Scientist: The target is a chemotaxis protein from Clostridia, possibly a single domain: MNVEDRKFLDRINKYAEKVLGDIDPQKTPVSLQLEKLKPEMERIAGETGEALDDIFIRYMDLASEAGAEAERKLKEELGPDLDLDLGGE

The starting minibinder is: SSMERAKRNYIELFKLLQEELKQYPDPAKVPASEAEAIIEELAKRYPELADVARKFIIFLKDSALTAQDYIDASDVMLDILQ

Co-folded model of the target and the binder:
Amino acid sequence: MNVEDRKFLDRINKYAEKVLGDIDPQKTPVSLQLEKLKPEMERIAGETGEALDDIFIRYMDLASEAGAEAERKLKEELGPDLDLDLGGE
Amino acid sequence: SSMERAKRNYIELFKLLQEELKQYPDPAKVPASEAEAIIEELAKRYPELADVARKFIIFLKDSALTAQDYIDASDVMLDILQ
Repeated sequence: MNVEDRKFLDRINKYAEKVLGDIDPQKTPVSLQLEKLKPEMERIAGETGEALDDIFIRYMDLASEAGAEAERKLKEELGPDLDLDLGGE
Repeated sequence: SSMERAKRNYIELFKLLQEELKQYPDPAKVPASEAEAIIEELAKRYPELADVARKFIIFLKDSALTAQDYIDASDVMLDILQ
């Protein structure tokens, strides 16, 4: 993940912490959580001239990359559980 | 372009997923793990969807509790992509 991708993801994650930080995610629909992120993604789209759908696809790509990295680091902490990741690619 | 292909694959995935999950009488009582299993089966059946299927599962893994959450999230995404 390059510097620009990290800045983009960090911006959205900070916004998410602001607008979702006081909610219980187990009691808040995921669709509502996605709708809460939409205004910041619209602002990014306006700043870059990109379409909103492109911003969402980019966000999904980068968020999933970050999630896969977190899972990989957890497996490193567990030691030789490397074989459990065979379906990831 | 690769962005346009990704959009088409997400749209196709979400439509197929909604067809499967809406067959549950009450998706809100179906654990997210069953929706994830269905997404994995769709990825096997349609290998061109495998990449977006994996990304969608990872994206929702910590947030979705039920099959209904997958239905509702895919609905929001379809509204944005279409």

All structures and binding effects here are computed estimates, untested by experiment.

What do K7S, F59M, L60K and L65Y do to the binder? Lys7 forms salt bridges with target Asp53 and Asp54, and Phe59 sits against target Leu34, Tyr59, Met60 and Ala63. Leu60 meets target Val30, and Leu65 target Gln26.

Colleague: This variant is predicted to bind more weakly. Binder Tyr65 gains a hydrogen bond to the target backbone, but Ser7 loses the salt bridges and Met59 misses target Leu34. Those losses probably outweigh the gain.

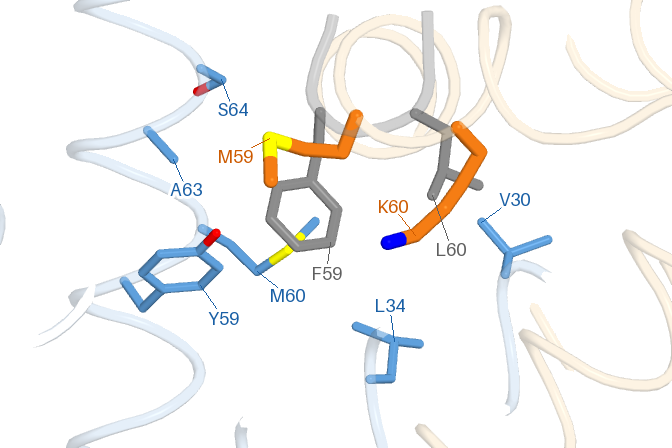
F59M and L60K (old side chains gray, new orange) with target Val30, Leu34, Tyr59 and Met60 (blue). The close-ups each come from a single predicted structure, whose polar contacts are dashed; the text goes by what most predictions agree on, which may be fewer bonds.

Scientist: What about M3F, L60W and S63I? Met3 lies against target Asp54 and Ile57, while Leu60 and Ser63 touch target Val30.

Colleague: The calculation strongly disfavors them. Phe3 trades target Ile57 for Arg58, and binder Tyr10 and Phe56 leave target Met60. The added bulk may disturb the fit.

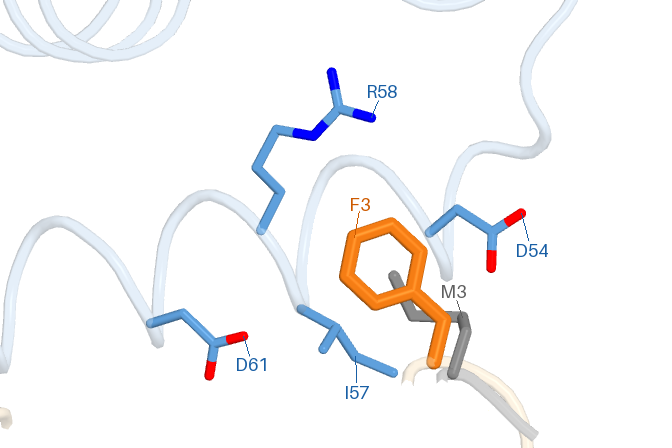
M3F with target Asp54, Ile57 and Arg58.

Scientist: And Y10L, R54N and L81K? Tyr10 covers target Ile57 and Met60, Leu81 meets target Asp53 and Ile57, and Arg54 has no steady partner.

Colleague: They are expected to reduce affinity. Leu10 keeps only target Met60, and neither Asn54 nor Lys81 holds a contact. Uncovering the target's hydrophobic Ile57 is a plausible cost.

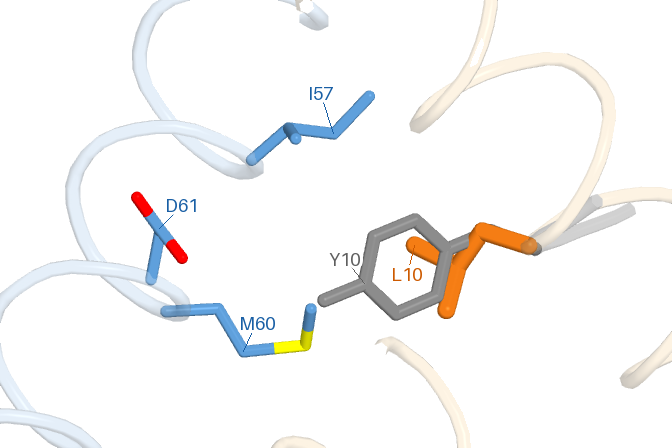
Y10L with target Ile57, Met60 and Asp61.

Scientist: What does A73V do alone? Ala73, on the binder's fourth helix, grazes target Val30, Ser31 and Leu34.

Colleague: It is predicted to bind more tightly and becomes the parent sequence. Valine rests against target Val30 and Ser31, its extra methyl groups apparently filling space that alanine leaves open.

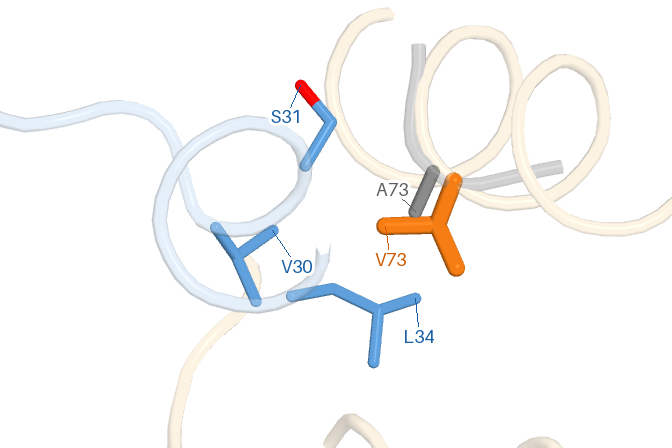
A73V with target Val30, Ser31 and Leu34.

Scientist: Consider K55Q, F59W and L81Y. Lys55 pairs with target Asp61, Phe59 contacts target Tyr59, Met60 and Ala63, and Leu81 meets target Asp53 and Ile57.

Colleague: This is expected to be a much weaker binder. No reliable pose emerges, so blaming the lost charge or larger rings is conjecture.

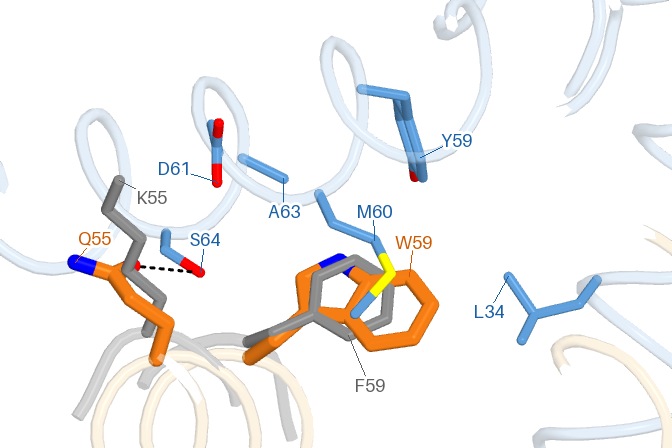
F59W and K55Q with target Tyr59, Met60 and Asp61.

Scientist: How about D62P, at a binder loop position with no lasting target contact?

Colleague: Predicted affinity is about the same, and the parent sequence stays. Proline makes no steady contact either, and the loop seems to tolerate its rigidity.

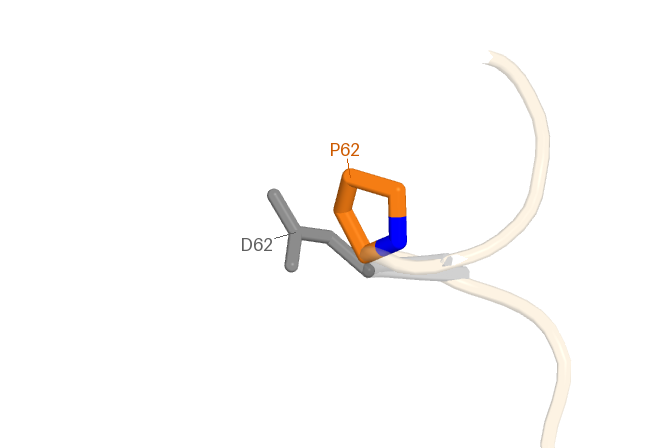
D62P, with no target residue close enough to draw.

Scientist: Take Y10L, I58Q and I80M. Tyr10 now also hydrogen-bonds to target Asp61. Ile58 touches target Ser64 and Gly67, and Ile80 target Leu52, Asp53 and Phe56.

Colleague: The calculation disfavors this combination. Leu10 again retains only target Met60, Gln58 shifts toward target Ala68, and Met80 meets target Lys38 and Phe56. Losing the tyrosine may matter, though Y10L is not isolated.

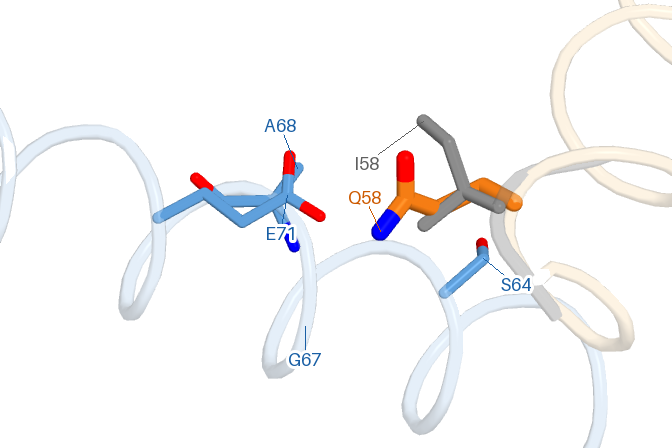
I58Q with target Ser64, Gly67 and Ala68.

Scientist: What of M3I, K7G and F59W? Met3 touches target Asp54 and Ile57, Lys7 bridges to target Asp53 and Asp54, and Phe59 meets target Tyr59, Met60 and Ala63.

Colleague: Weaker binding is predicted. Ile3 keeps its partners and Trp59 swaps target Ala63 for Leu34. Gly7 loses the salt bridges and may also loosen the binder's first helix.

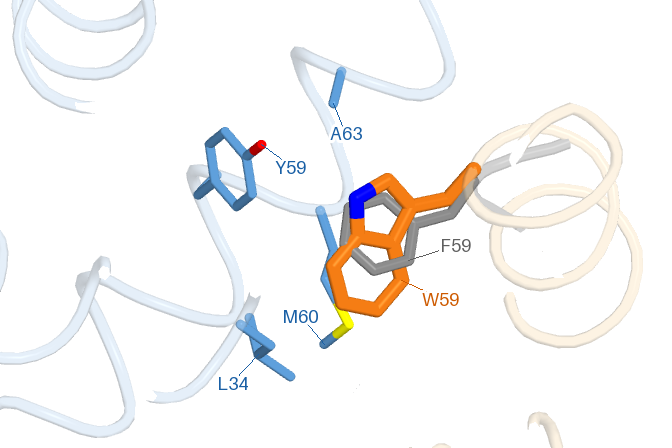
F59W with target Leu34, Tyr59, Met60 and Ala63.

Scientist: And P25D, K29S and R45E, at binder positions without steady target contacts?

Colleague: Expected affinity is essentially unchanged, and they are not kept. The new residues also stay off the target, which probably explains why their charges matter little.

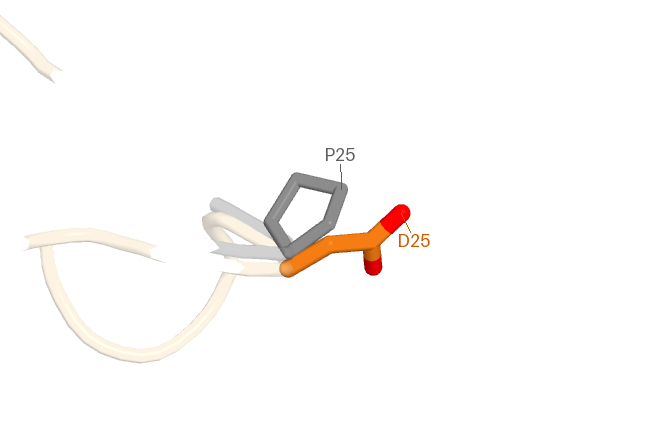
P25D, with no target residue close enough to draw.

Scientist: What happens with K7R, F59Y, D62P and V73A? Lys7 pairs with the target's Asp53 and Asp54, Phe59 meets its Tyr59, Met60 and Ala63, and Val73 its Val30 and Ser31. Asp62 has no partner.

Colleague: This variant is strongly favored by the calculation and becomes the parent sequence. Binder Tyr59 keeps the old ring's contacts, adds target Val30 and Leu34, and hydrogen-bonds to target Tyr59. Arg7 pairs with target Asp53, Pro62 stays free, and Ala73 only skims the surface. Tyrosine plausibly suits a hydrophobic patch containing a polar partner, but the credit cannot be divided.

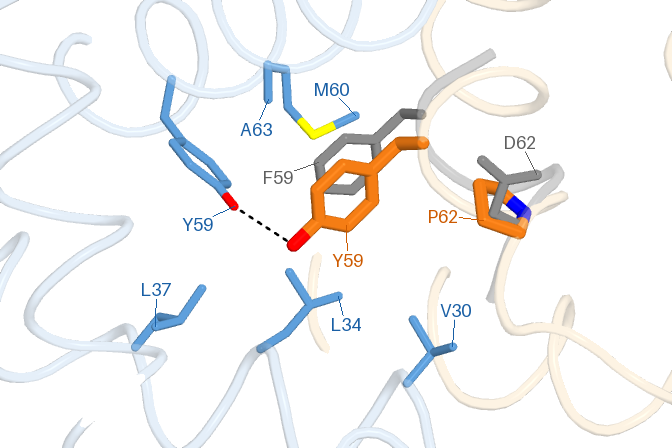
F59Y and D62P with target Val30, Leu34, Tyr59 and Met60.

Scientist: Consider K55A, I58M, D72E and L81A. Lys55 pairs with target Asp61, Ile58 touches target Ser64 and Gly67, Asp72 grazes target Ser31, and Leu81 lies on target Phe56 and Ile57.

Colleague: They are expected to reduce affinity sharply. Both alanines and Glu72 hardly reach the target, and Met58 keeps only target Gly67. Losing a salt bridge and hydrophobic packing together is the likely cause.

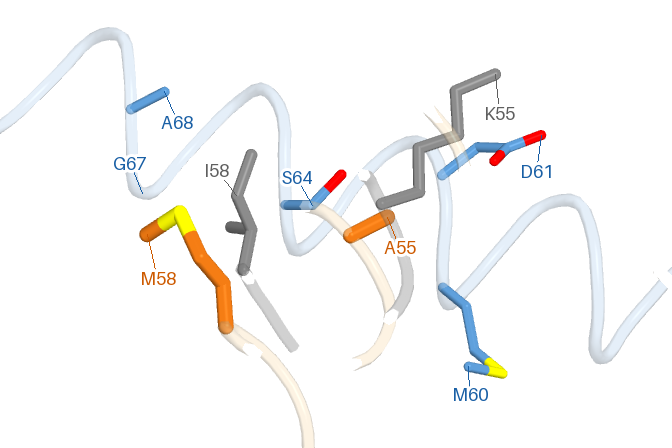
I58M and K55A with target Asp61, Ser64 and Gly67.

Scientist: How about Y59L, L65M and D79Y? Binder Tyr59 has its hydrogen bond and broad packing, while Leu65 and Asp79 lack steady contacts.

Colleague: Much weaker binding is predicted. Leu59 touches only target Met60, and the other two make glancing contacts. Leucine has no hydroxyl and seems too small to span the patch.

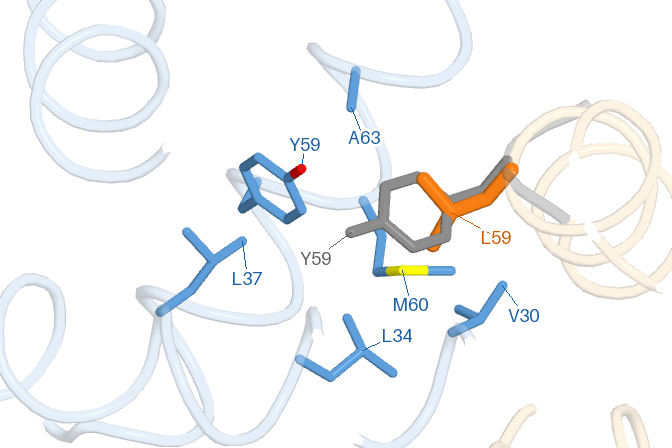
Y59L with target Val30, Leu34, Tyr59 and Met60.

Scientist: And F56Y, I58Q and V76N? Binder Phe56 brushes target Met60, Ile58 meets target Ser64 and Gly67, and Val76 target Ser31 and Glu35.

Colleague: The calculation heavily disfavors them. Tyr56 remains peripheral, Gln58 trades target Gly67 for Ala68, and Asn76 hydrogen-bonds to target Glu35 and the Ser31 backbone. Those bonds may not repay the cost of stripping water from polar side chains.

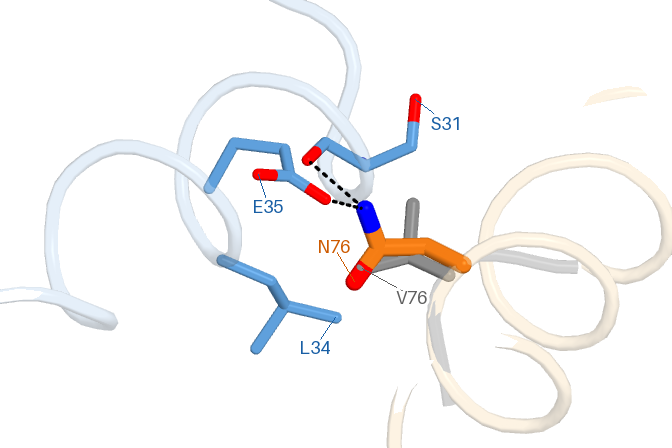
V76N with target Ser31, Leu34 and Glu35.

Scientist: Take A6M, S63N, V76N and I80V. Ala6 touches target Ile57, Ser63 skims target Pro25, Val30 and Gln33, Val76 meets target Ser31 and Glu35, and Ile80 target Leu52 and Phe56.

Colleague: A far weaker binder is expected. Met6, Asn63 and Val80 keep the old partners, but Asn76 holds only target Ser31, and binder Met77 and Leu81 lose contacts. Poorer packing along the fourth helix could be responsible.

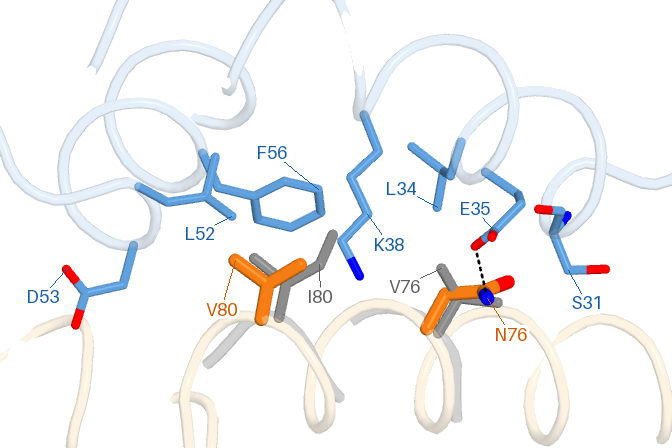
I80V and V76N with target Ser31, Glu35, Leu52 and Phe56.

Scientist: What of K55S, L65Y, D72L and A73R? Lys55 pairs with target Asp61, Leu65 is free, and Asp72 and Ala73 both graze target Ser31.

Colleague: Predicted affinity falls steeply, with no trustworthy pose to explain it. Serine cannot form the salt bridge, and arginine might crowd the target.

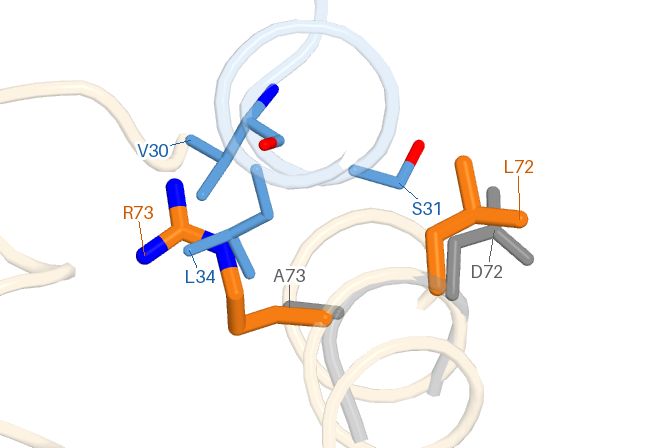
A73R and D72L, overlaid on the parent's pose, with target Val30, Ser31 and Leu34.

Scientist: What does L81K do alone, given that Leu81 rests on target Phe56 and Ile57?

Colleague: The variant is predicted to bind far more weakly. Lys81 merely brushes target Asp53, and binder Met3 and Ala6 also leave target Ile57. This site appears to need a hydrophobic side chain despite the nearby acid.

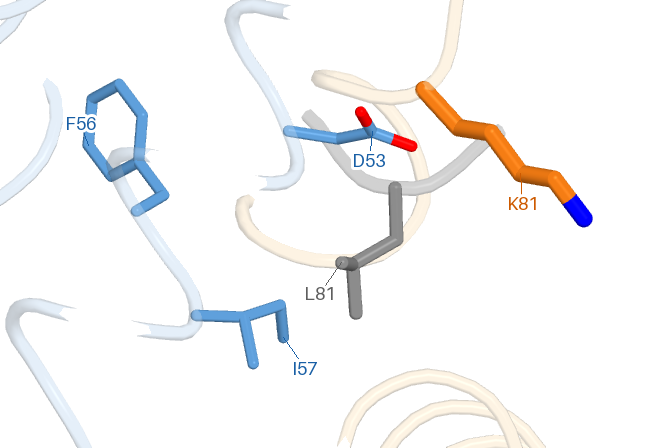
L81K with target Asp53, Phe56 and Ile57.

Scientist: And Y59D, S63A, D72N and D79S? Binder Tyr59 spans the patch around target Tyr59, while the others touch lightly at most.

Colleague: They are strongly disfavored by the calculation. The pose is too uncertain to assign contacts, but a short, charged aspartate would probably suit that hydrophobic patch poorly.

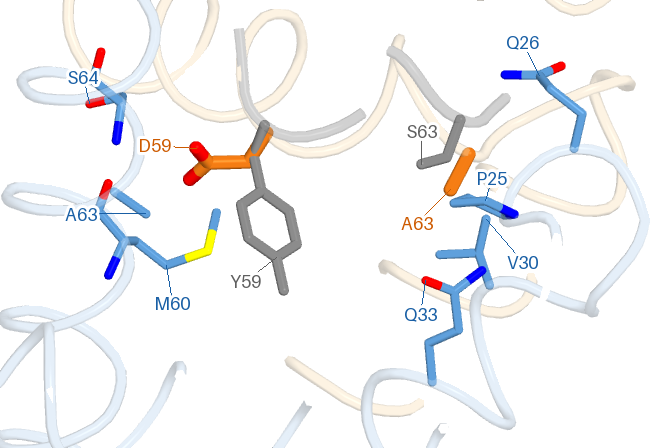
Y59D and S63A with target Val30, Gln33, Met60 and Ala63.

Scientist: How about E20A, K22N and L60M? Glu20 and Lys22 have no steady target partners, and Leu60 touches target Val30.

Colleague: These are expected to enhance affinity and are kept. Binder Met60 stays on target Val30, joined by binder Ala73, while binder Ser63 hydrogen-bonds to target Gln33 and the Pro25 backbone. Flexible methionine may let the adjoining loop settle, though the other substitutions could contribute.

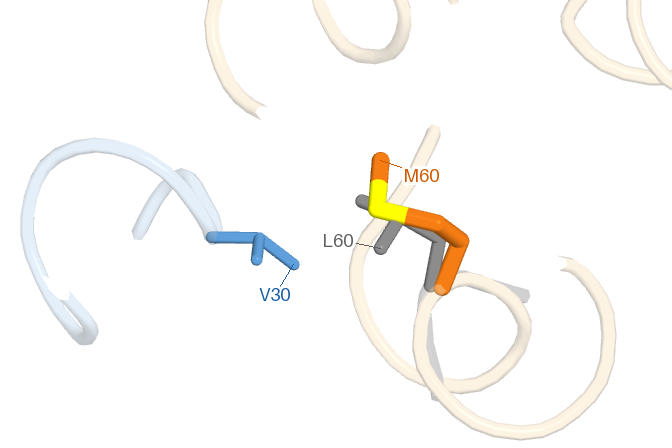
L60M with target Val30.

Scientist: Which sequence ranks highest overall?

Colleague: The one carrying K7R, E20A, K22N, F59Y, L60M and D62P, predicted to bind far more tightly than the start: SSMERARRNYIELFKLLQEALNQYPDPAKVPASEAEAIIEELAKRYPELADVARKFIIYMKPSALTAQDYIDASDVMLDILQ

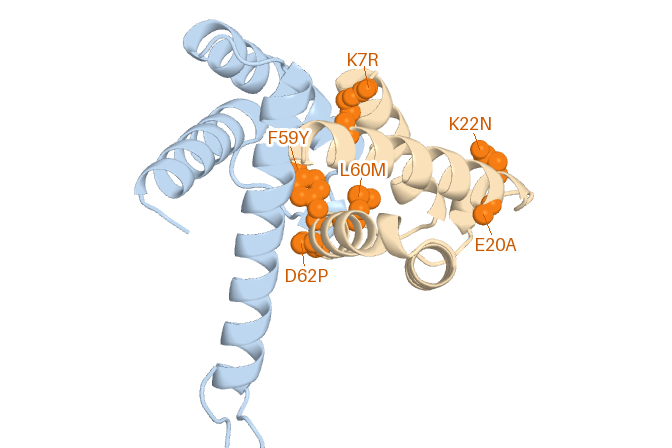
The whole complex, with the target pale blue, the binder pale orange and side chains differing from the start as orange spheres.

Scientist: So what does this target want from a binder?

Colleague: The predictions favor a hydrophobic center with polar partners around it. The clearest case is binder Leu81 on target Phe56 and Ile57. Combined substitutions also support tyrosine at binder position 59, hydrogen-bonded to target Tyr59, and at 10, over target Ile57 and Met60, with nonpolar side chains at 58, 60, 76 and 80. Positive charges at binder positions 7 and 55 complement target Asp53 and Asp61. Position 73 accommodates alanine or valine, with valine favored in the one direct comparison.

The predictions argue against lysine at 81 and, less directly, against leucine or aspartate at 59, asparagine at 76, removing the salt bridges, or adding several bulky side chains at once.